Interviewer: What is the target, and where does the binder sit?

Designer: It is a bacterial acylphosphatase. The site is an exposed strand at the edge of its sheet, together with the neighbouring helix. A 64-residue minibinder pairs a strand with that edge and lays a helix alongside. All structures and binding changes here are a computational model's predictions, not measurements.

Interviewer: The target sequence is: MMKRLFIKVYGKVQGVGFRYYTQQKAQQLGLKGWVRNEMDGSVEIEAEGDEMPLSELISFIKKGASPHGRVDQIEVVEKEPKENEKKFTIQY

The starting binder is: GKKIIDRPLNIKDMSPEEFIRLIFRLLREAIEQGAKEYRIILNLTPGKEGIRIEMLVEDEDDLN

Folding the sequences together gives this model.
Amino acid sequence: MMKRLFIKVYGKVQGVGFRYYTQQKAQQLGLKGWVRNEMDGSVEIEAEGDEMPLSELISFIKKGASPHGRVDQIEVVEKEPKENEKKFTIQY
Amino acid sequence: GKKIIDRPLNIKDMSPEEFIRLIFRLLREAIEQGAKEYRIILNLTPGKEGIRIEMLVEDEDDLN
Repeated sequence: MMKRLFIKVYGKVQGVGFRYYTQQKAQQLGLKGWVRNEMDGSVEIEAEGDEMPLSELISFIKKGASPHGRVDQIEVVEKEPKENEKKFTIQY
Repeated sequence: GKKIIDRPLNIKDMSPEEFIRLIFRLLREAIEQGAKEYRIILNLTPGKEGIRIEMLVEDEDDLN
């Protein structure tokens, strides 16, 4: 069943390649959506796909995503699926 | 009003499958309790690991 999650990640997550590793993993999992840095130092993600790929993405994020990053807190909110995205992209 | 549920959990020992099933179960339970807005917060700081659920529920409107 198609699900969409908004995920906000706090920690040492900017300037450490976090968005790149997140995009690479999401593409490997076949997820659609985007990842973006926020002005408050957090990273925001929307990811859409089946539950198992979404679970693997969150587990990847929980482990830090980047070898130089550290994740201290993750917020998760369910969103309505859009079903109109072809890729997982980095937004600026 | 706003309801908050805190659960201290050892998230470190959960498999990815246990973890996501827990997240989606909690999201479903919030909707079933009538939450209009909800958020799951995962604390990963060592020694303080746990899950918080923040929900907005409409029960405060019934008197006014």

Each step is compared with the best design so far, the reference. What does L44K do in the loop after the binder's second strand?

Designer: It is expected to give a weaker binder, so leucine stays. L44 nestles among target K62, V71, D72 and I74, with a backbone hydrogen bond to D72. The lysine variant cannot be placed reliably, though a charge plausibly suits this partly nonpolar spot poorly.

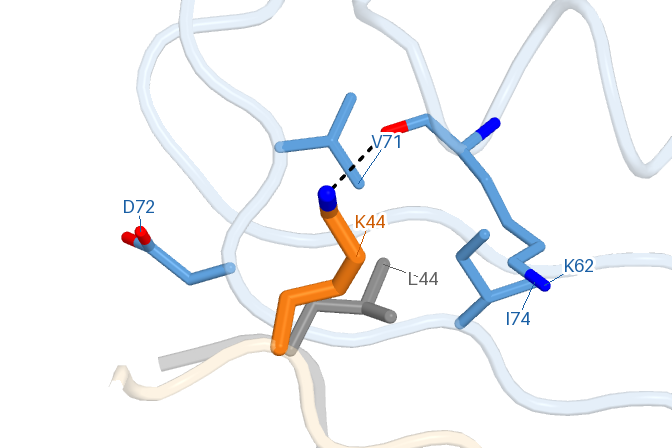
L44K with target K62, V71, D72 and I74 in blue, the old side chain in gray and the new one in orange. These views use one predicted model apiece and draw its polar contacts as dashes; a bond that most other predictions lack is treated as absent in the text.

Interviewer: What about I11L with M14L, in the loop before the binder's first helix?

Designer: Predicted binding is about the same, and neither is kept. Position 11 loses its backbone hydrogen bond to target K62, and position 14 loses its faint contact there. Elsewhere, binder I41 gains packing against target E75.

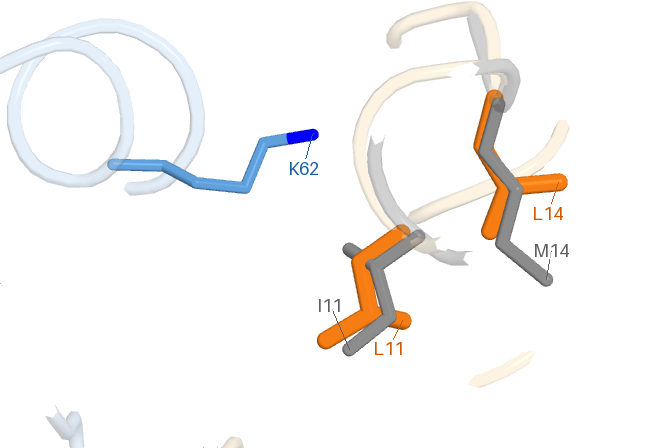
I11L and M14L with target K62.

Interviewer: And E17L in the helix, with R39W in the strand?

Designer: A weaker binder is expected, so both are dropped. E17 rests on target M52, while R39 lies against target E75 and V77, forming a salt bridge with E75. Losing that charge pair may hurt, but the variant has no trustworthy pose and neither mutation is isolated.

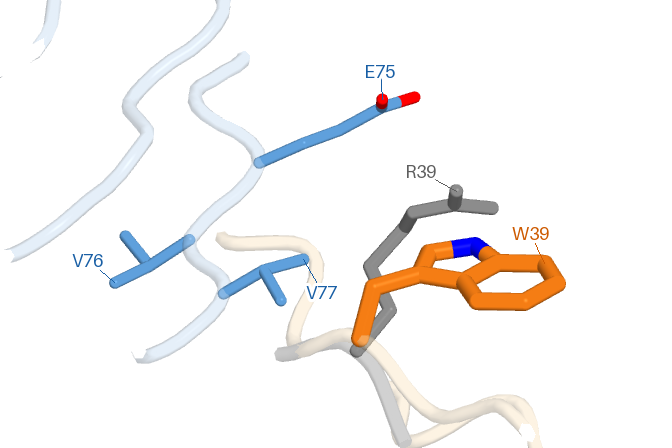
R39W with target E75, V76 and V77.

Interviewer: How does I20A in the helix fare?

Designer: It is expected to be a stronger binder and becomes the reference. Isoleucine leans on target S55, whereas alanine touches target M52, and binder F24 leaves target L5. A smaller side chain may let the two helices fit together more comfortably.

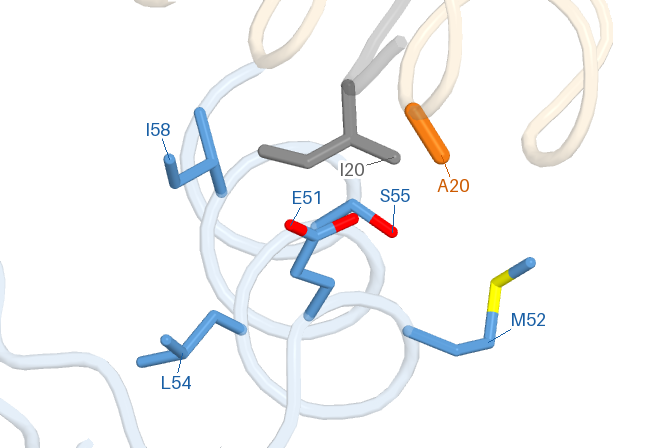
I20A with target E51, M52, L54, S55 and I58.

Interviewer: One turn along, what does F24N do?

Designer: Expected binding holds level, and F24 stays. The ring's packing against target K3, E51 and L54 gives way to a hydrogen bond with E51, while binder P16 gains contacts with target S55 and E56. These may compensate for the lost ring.

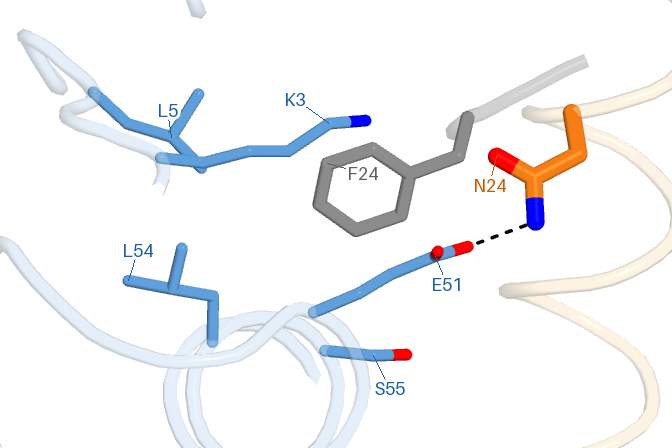
F24N with target K3, L5, E51, L54 and S55.

Interviewer: What happens with I11K?

Designer: No real change in binding is predicted, so it is set aside. The backbone hydrogen bond to target K62 disappears and lysine finds no lasting partner, while binder F24 regains target L5.

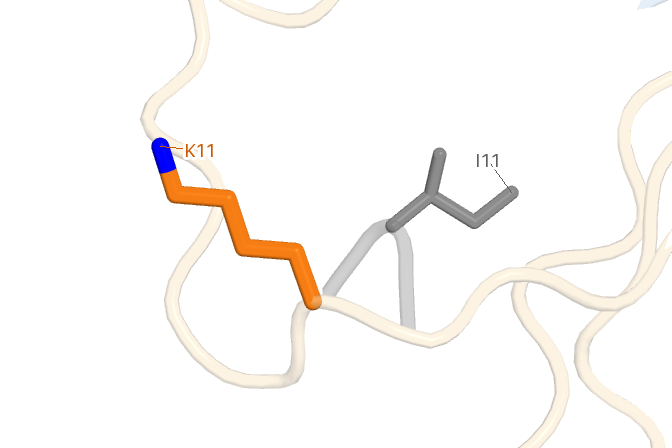
I11K, with the old binder laid onto the new pose.

Interviewer: And I40Y, in the pairing strand?

Designer: It is expected to bind about as well, and is not kept. Tyrosine preserves the backbone hydrogen bond with target V76 and adds packing there. Binder K12, P16 and A20 gain contacts, but R39 and L44 lose some, perhaps an even trade.

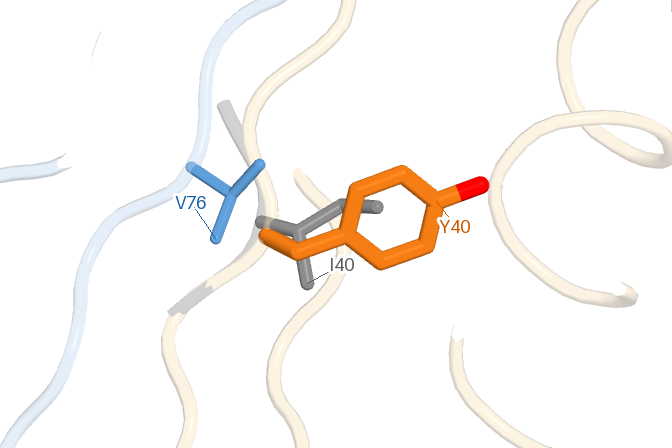
I40Y with target V76.

Interviewer: What about I11L alone?

Designer: This is expected to be a far stronger binder, and it becomes the reference. Position 11 keeps its backbone hydrogen bond to target K62, and binder K12 adds another. Binder P16 gains packing and a backbone hydrogen bond with target S59, although binder L44 leaves target I74. Leucine may help the loop settle against the target helix. The earlier pairing with M14L shows no such gain, but it also lacks I20A, so either difference could matter.

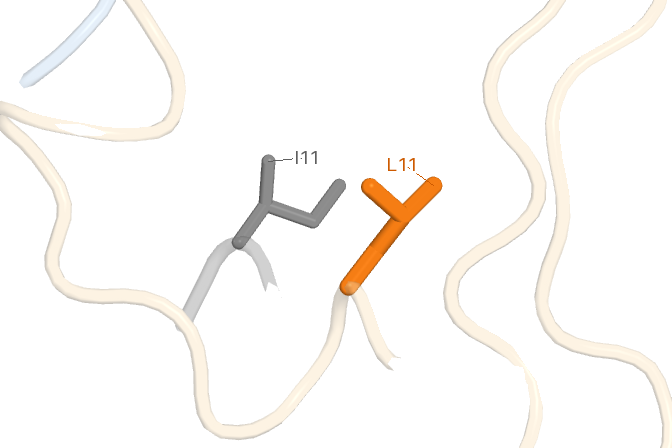
I11L in the binder's loop.

Interviewer: What comes of F24M in the helix with Y38V in the strand?

Designer: The pair is expected to make a stronger binder, and both carry forward. Methionine retains target L5, E51 and S55 from the ring's broader footprint. Valine gives up tyrosine's hydrogen bond and packing with target E78, and binder A20 gains target S59. Contacts are mostly lost, so they don't readily explain the gain, and neither mutation can take sole credit.

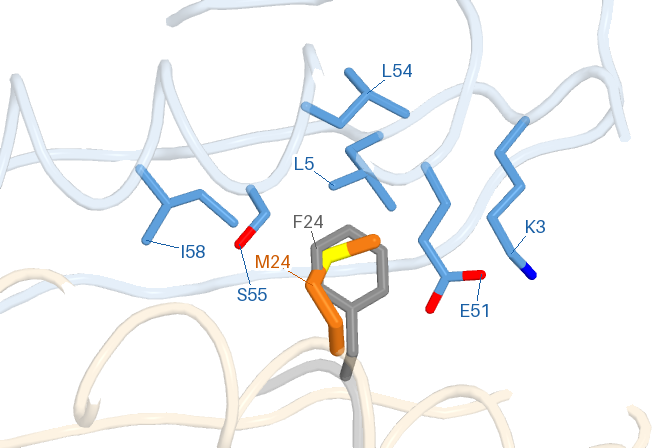
F24M with target K3, L5, E51, L54, S55 and I58.

Interviewer: And I23V in the helix with I41V in the strand?

Designer: Predicted strength is similar, leaving the reference unchanged. The shorter side chains reach the same partners: target I58 and V76 for position 23, and target Q73 and E75 for position 41. Valine seems large enough for both jobs.

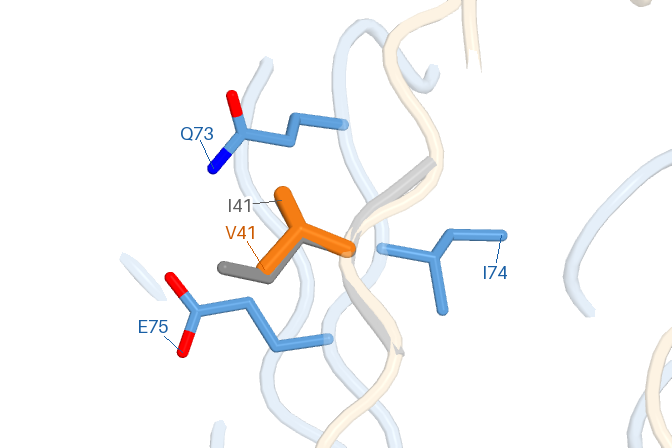
I41V with target Q73, I74 and E75.

Interviewer: What does S15A do, just before the helix?

Designer: Neither a stronger nor a weaker binder is expected, so serine stays. It only grazes target K62, and alanine has no stable contact, suggesting the hydroxyl contributes little to the interface.

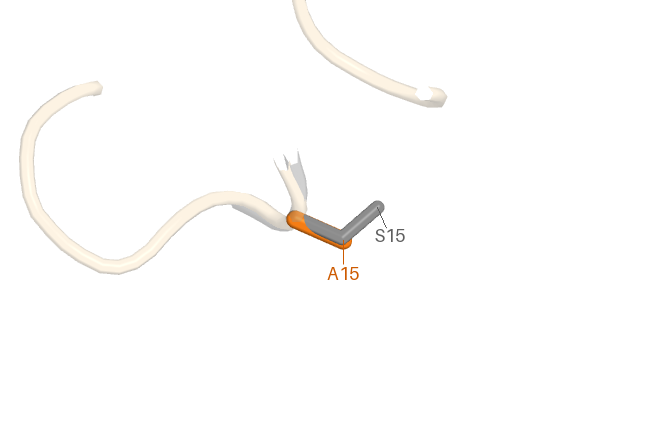
S15A in the binder's loop.

Interviewer: How about L42Y, in the strand?

Designer: That is expected to be a far weaker binder and is dropped. The backbone hydrogen bond with target I74 survives, but the ring now presses on target K62, which loses its hydrogen bonds to the backbones of binder L11 and M14. Binder I23 also loses target I58. The bulky ring probably disrupts the loop's hold on that lysine.

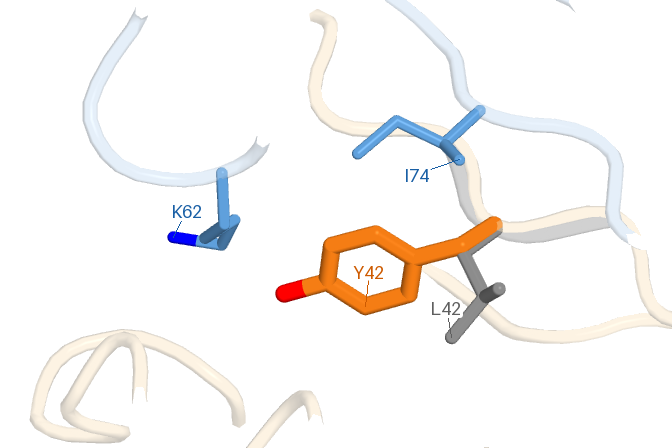
L42Y with target K62 and I74.

Interviewer: And L42A at the same position?

Designer: Binding is predicted to be essentially unchanged, and leucine remains. Alanine keeps the backbone bond with target I74. Taken with tyrosine, this suggests the position needs its backbone pairing and has limited room for a side chain.

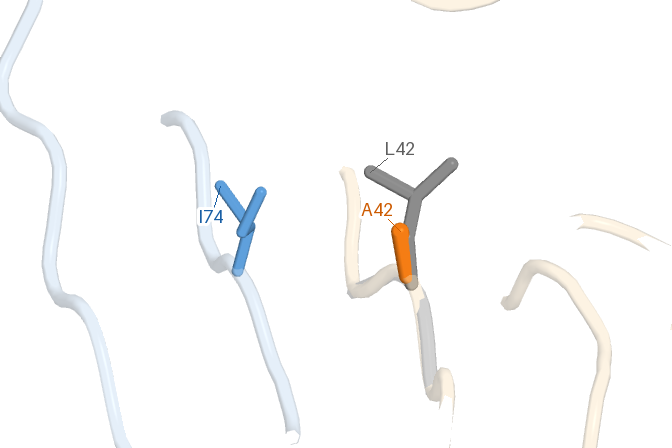
L42A with target I74.

Interviewer: What about R28Y in the helix together with I40L?

Designer: A comparable binder is expected, and neither is adopted. Tyrosine loses arginine's salt bridge with target E51, while leucine maintains the backbone bond with target V76. The salt bridge appears dispensable, at least in this combination.

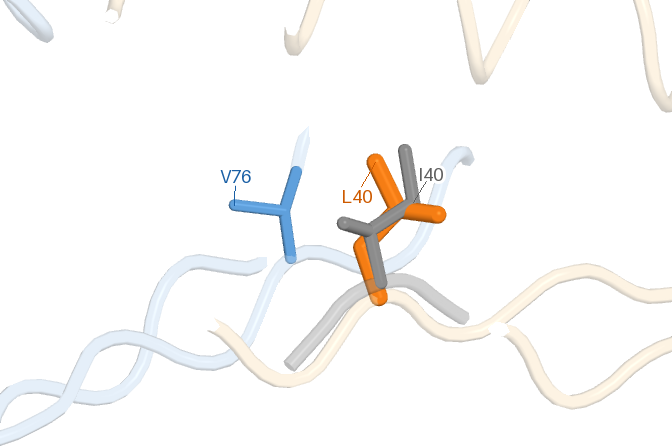
I40L with target V76.

Interviewer: What does the loop mutation K12Q bring?

Designer: Modelled binding hardly moves, so K12 stays. Both residues merely brush target K62, and removing the binder's positive charge there seems to matter little.

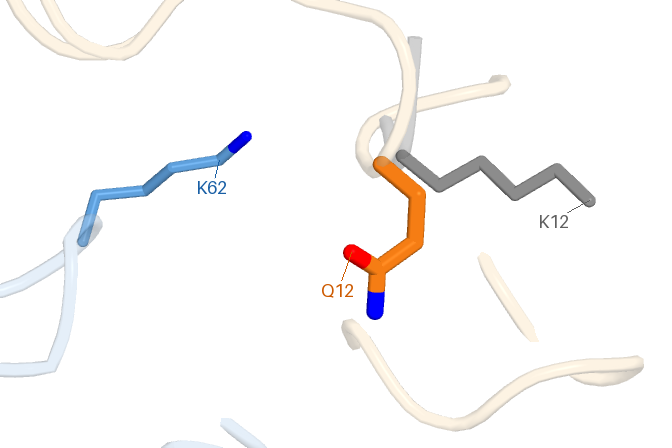
K12Q with target K62.

Interviewer: How does L44K fare on the current reference?

Designer: A far weaker binder is expected, and leucine is retained. Lysine keeps the backbone bond and packing with target D72, but loses target V71 and puts its positive charge near target K62. Hydrogen bonds from binder L11 to target K62 and from binder T45 to target D72 are also lost. Charge repulsion and poorer nonpolar packing could explain both steps with this mutation.

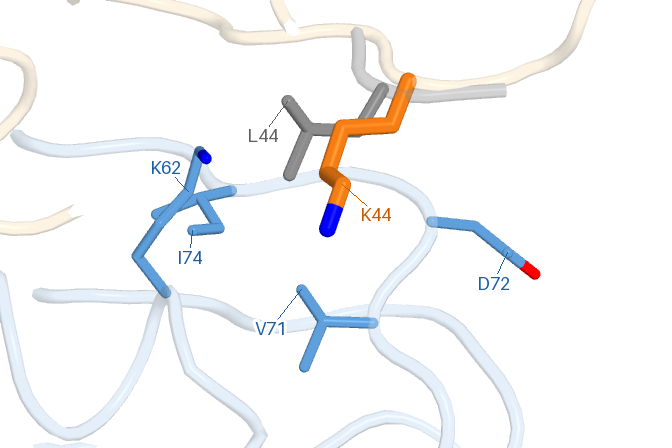
L44K with target K62, V71, D72 and I74.

Interviewer: And A20V in the helix?

Designer: It is expected to be a much weaker binder, so alanine stays. Alanine fits against target S55, I58 and S59, whereas valine meets S55 and E56. Binder P16 loses packing with target S59 and K62, and binder F19 with target I74. Like isoleucine, valine branches close to the backbone, which probably obstructs a close fit between the helices.

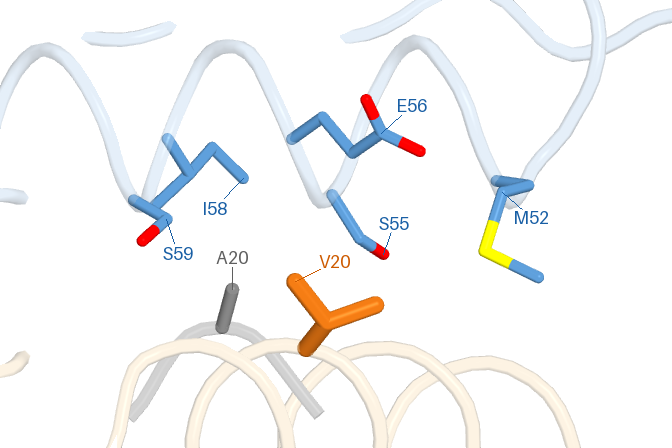
A20V with target M52, S55, E56, I58 and S59.

Interviewer: What does I23V do alone?

Designer: The prediction is a binder of much the same strength, and the reference stands. Valine still touches target I58 and V76. Binder L27 and L42 gain packing with target V76 and I74 respectively, perhaps making up for the smaller side chain.

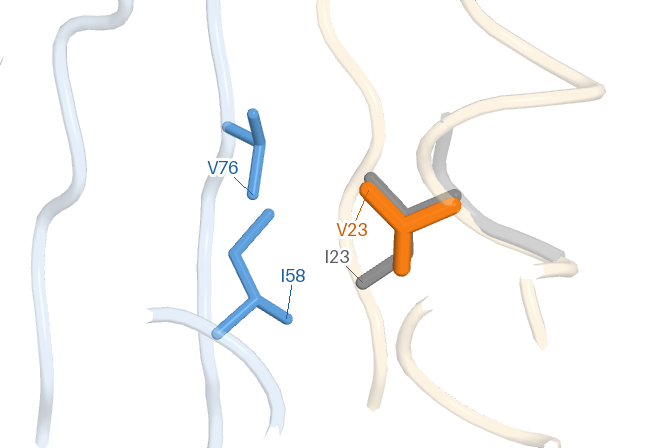
I23V with target I58 and V76.

Interviewer: Which design ranks best overall?

Designer: The one carrying I11L, I20A, F24M and Y38V. It is expected to be a far stronger binder than the start, and its interface is predicted with confidence. Its sequence is: GKKIIDRPLNLKDMSPEEFARLIMRLLREAIEQGAKEVRIILNLTPGKEGIRIEMLVEDEDDLN

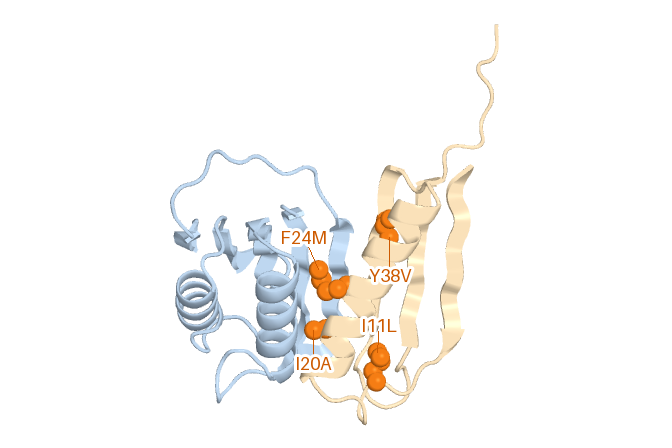
The final complex, with the target pale blue, the binder pale orange and side chains that differ from the start as orange spheres.

Interviewer: So what does this target want from a binder?

Designer: The predictions favor backbone pairing along its edge strand, from binder positions 40, 42, 44 and 45 to target V76, I74 and D72. Position 40 accepts isoleucine, leucine or tyrosine, while 42 suits leucine or alanine. Leucine is favored at 44, and the best design keeps binder R39 against target E75.

Against the target helix, they favor a small alanine at binder position 20, surrounded by the nonpolar P16, F19 and isoleucine or valine at 23. Position 24 is more tolerant, with methionine's gain seen only alongside Y38V. In the loop, they favor leucine at 11, with the backbone at 11 and 14 hydrogen bonding to target K62.

The things to avoid, by these predictions, are branched bulk at binder position 20, a large ring at 42, and a positive charge at 44, beside target K62.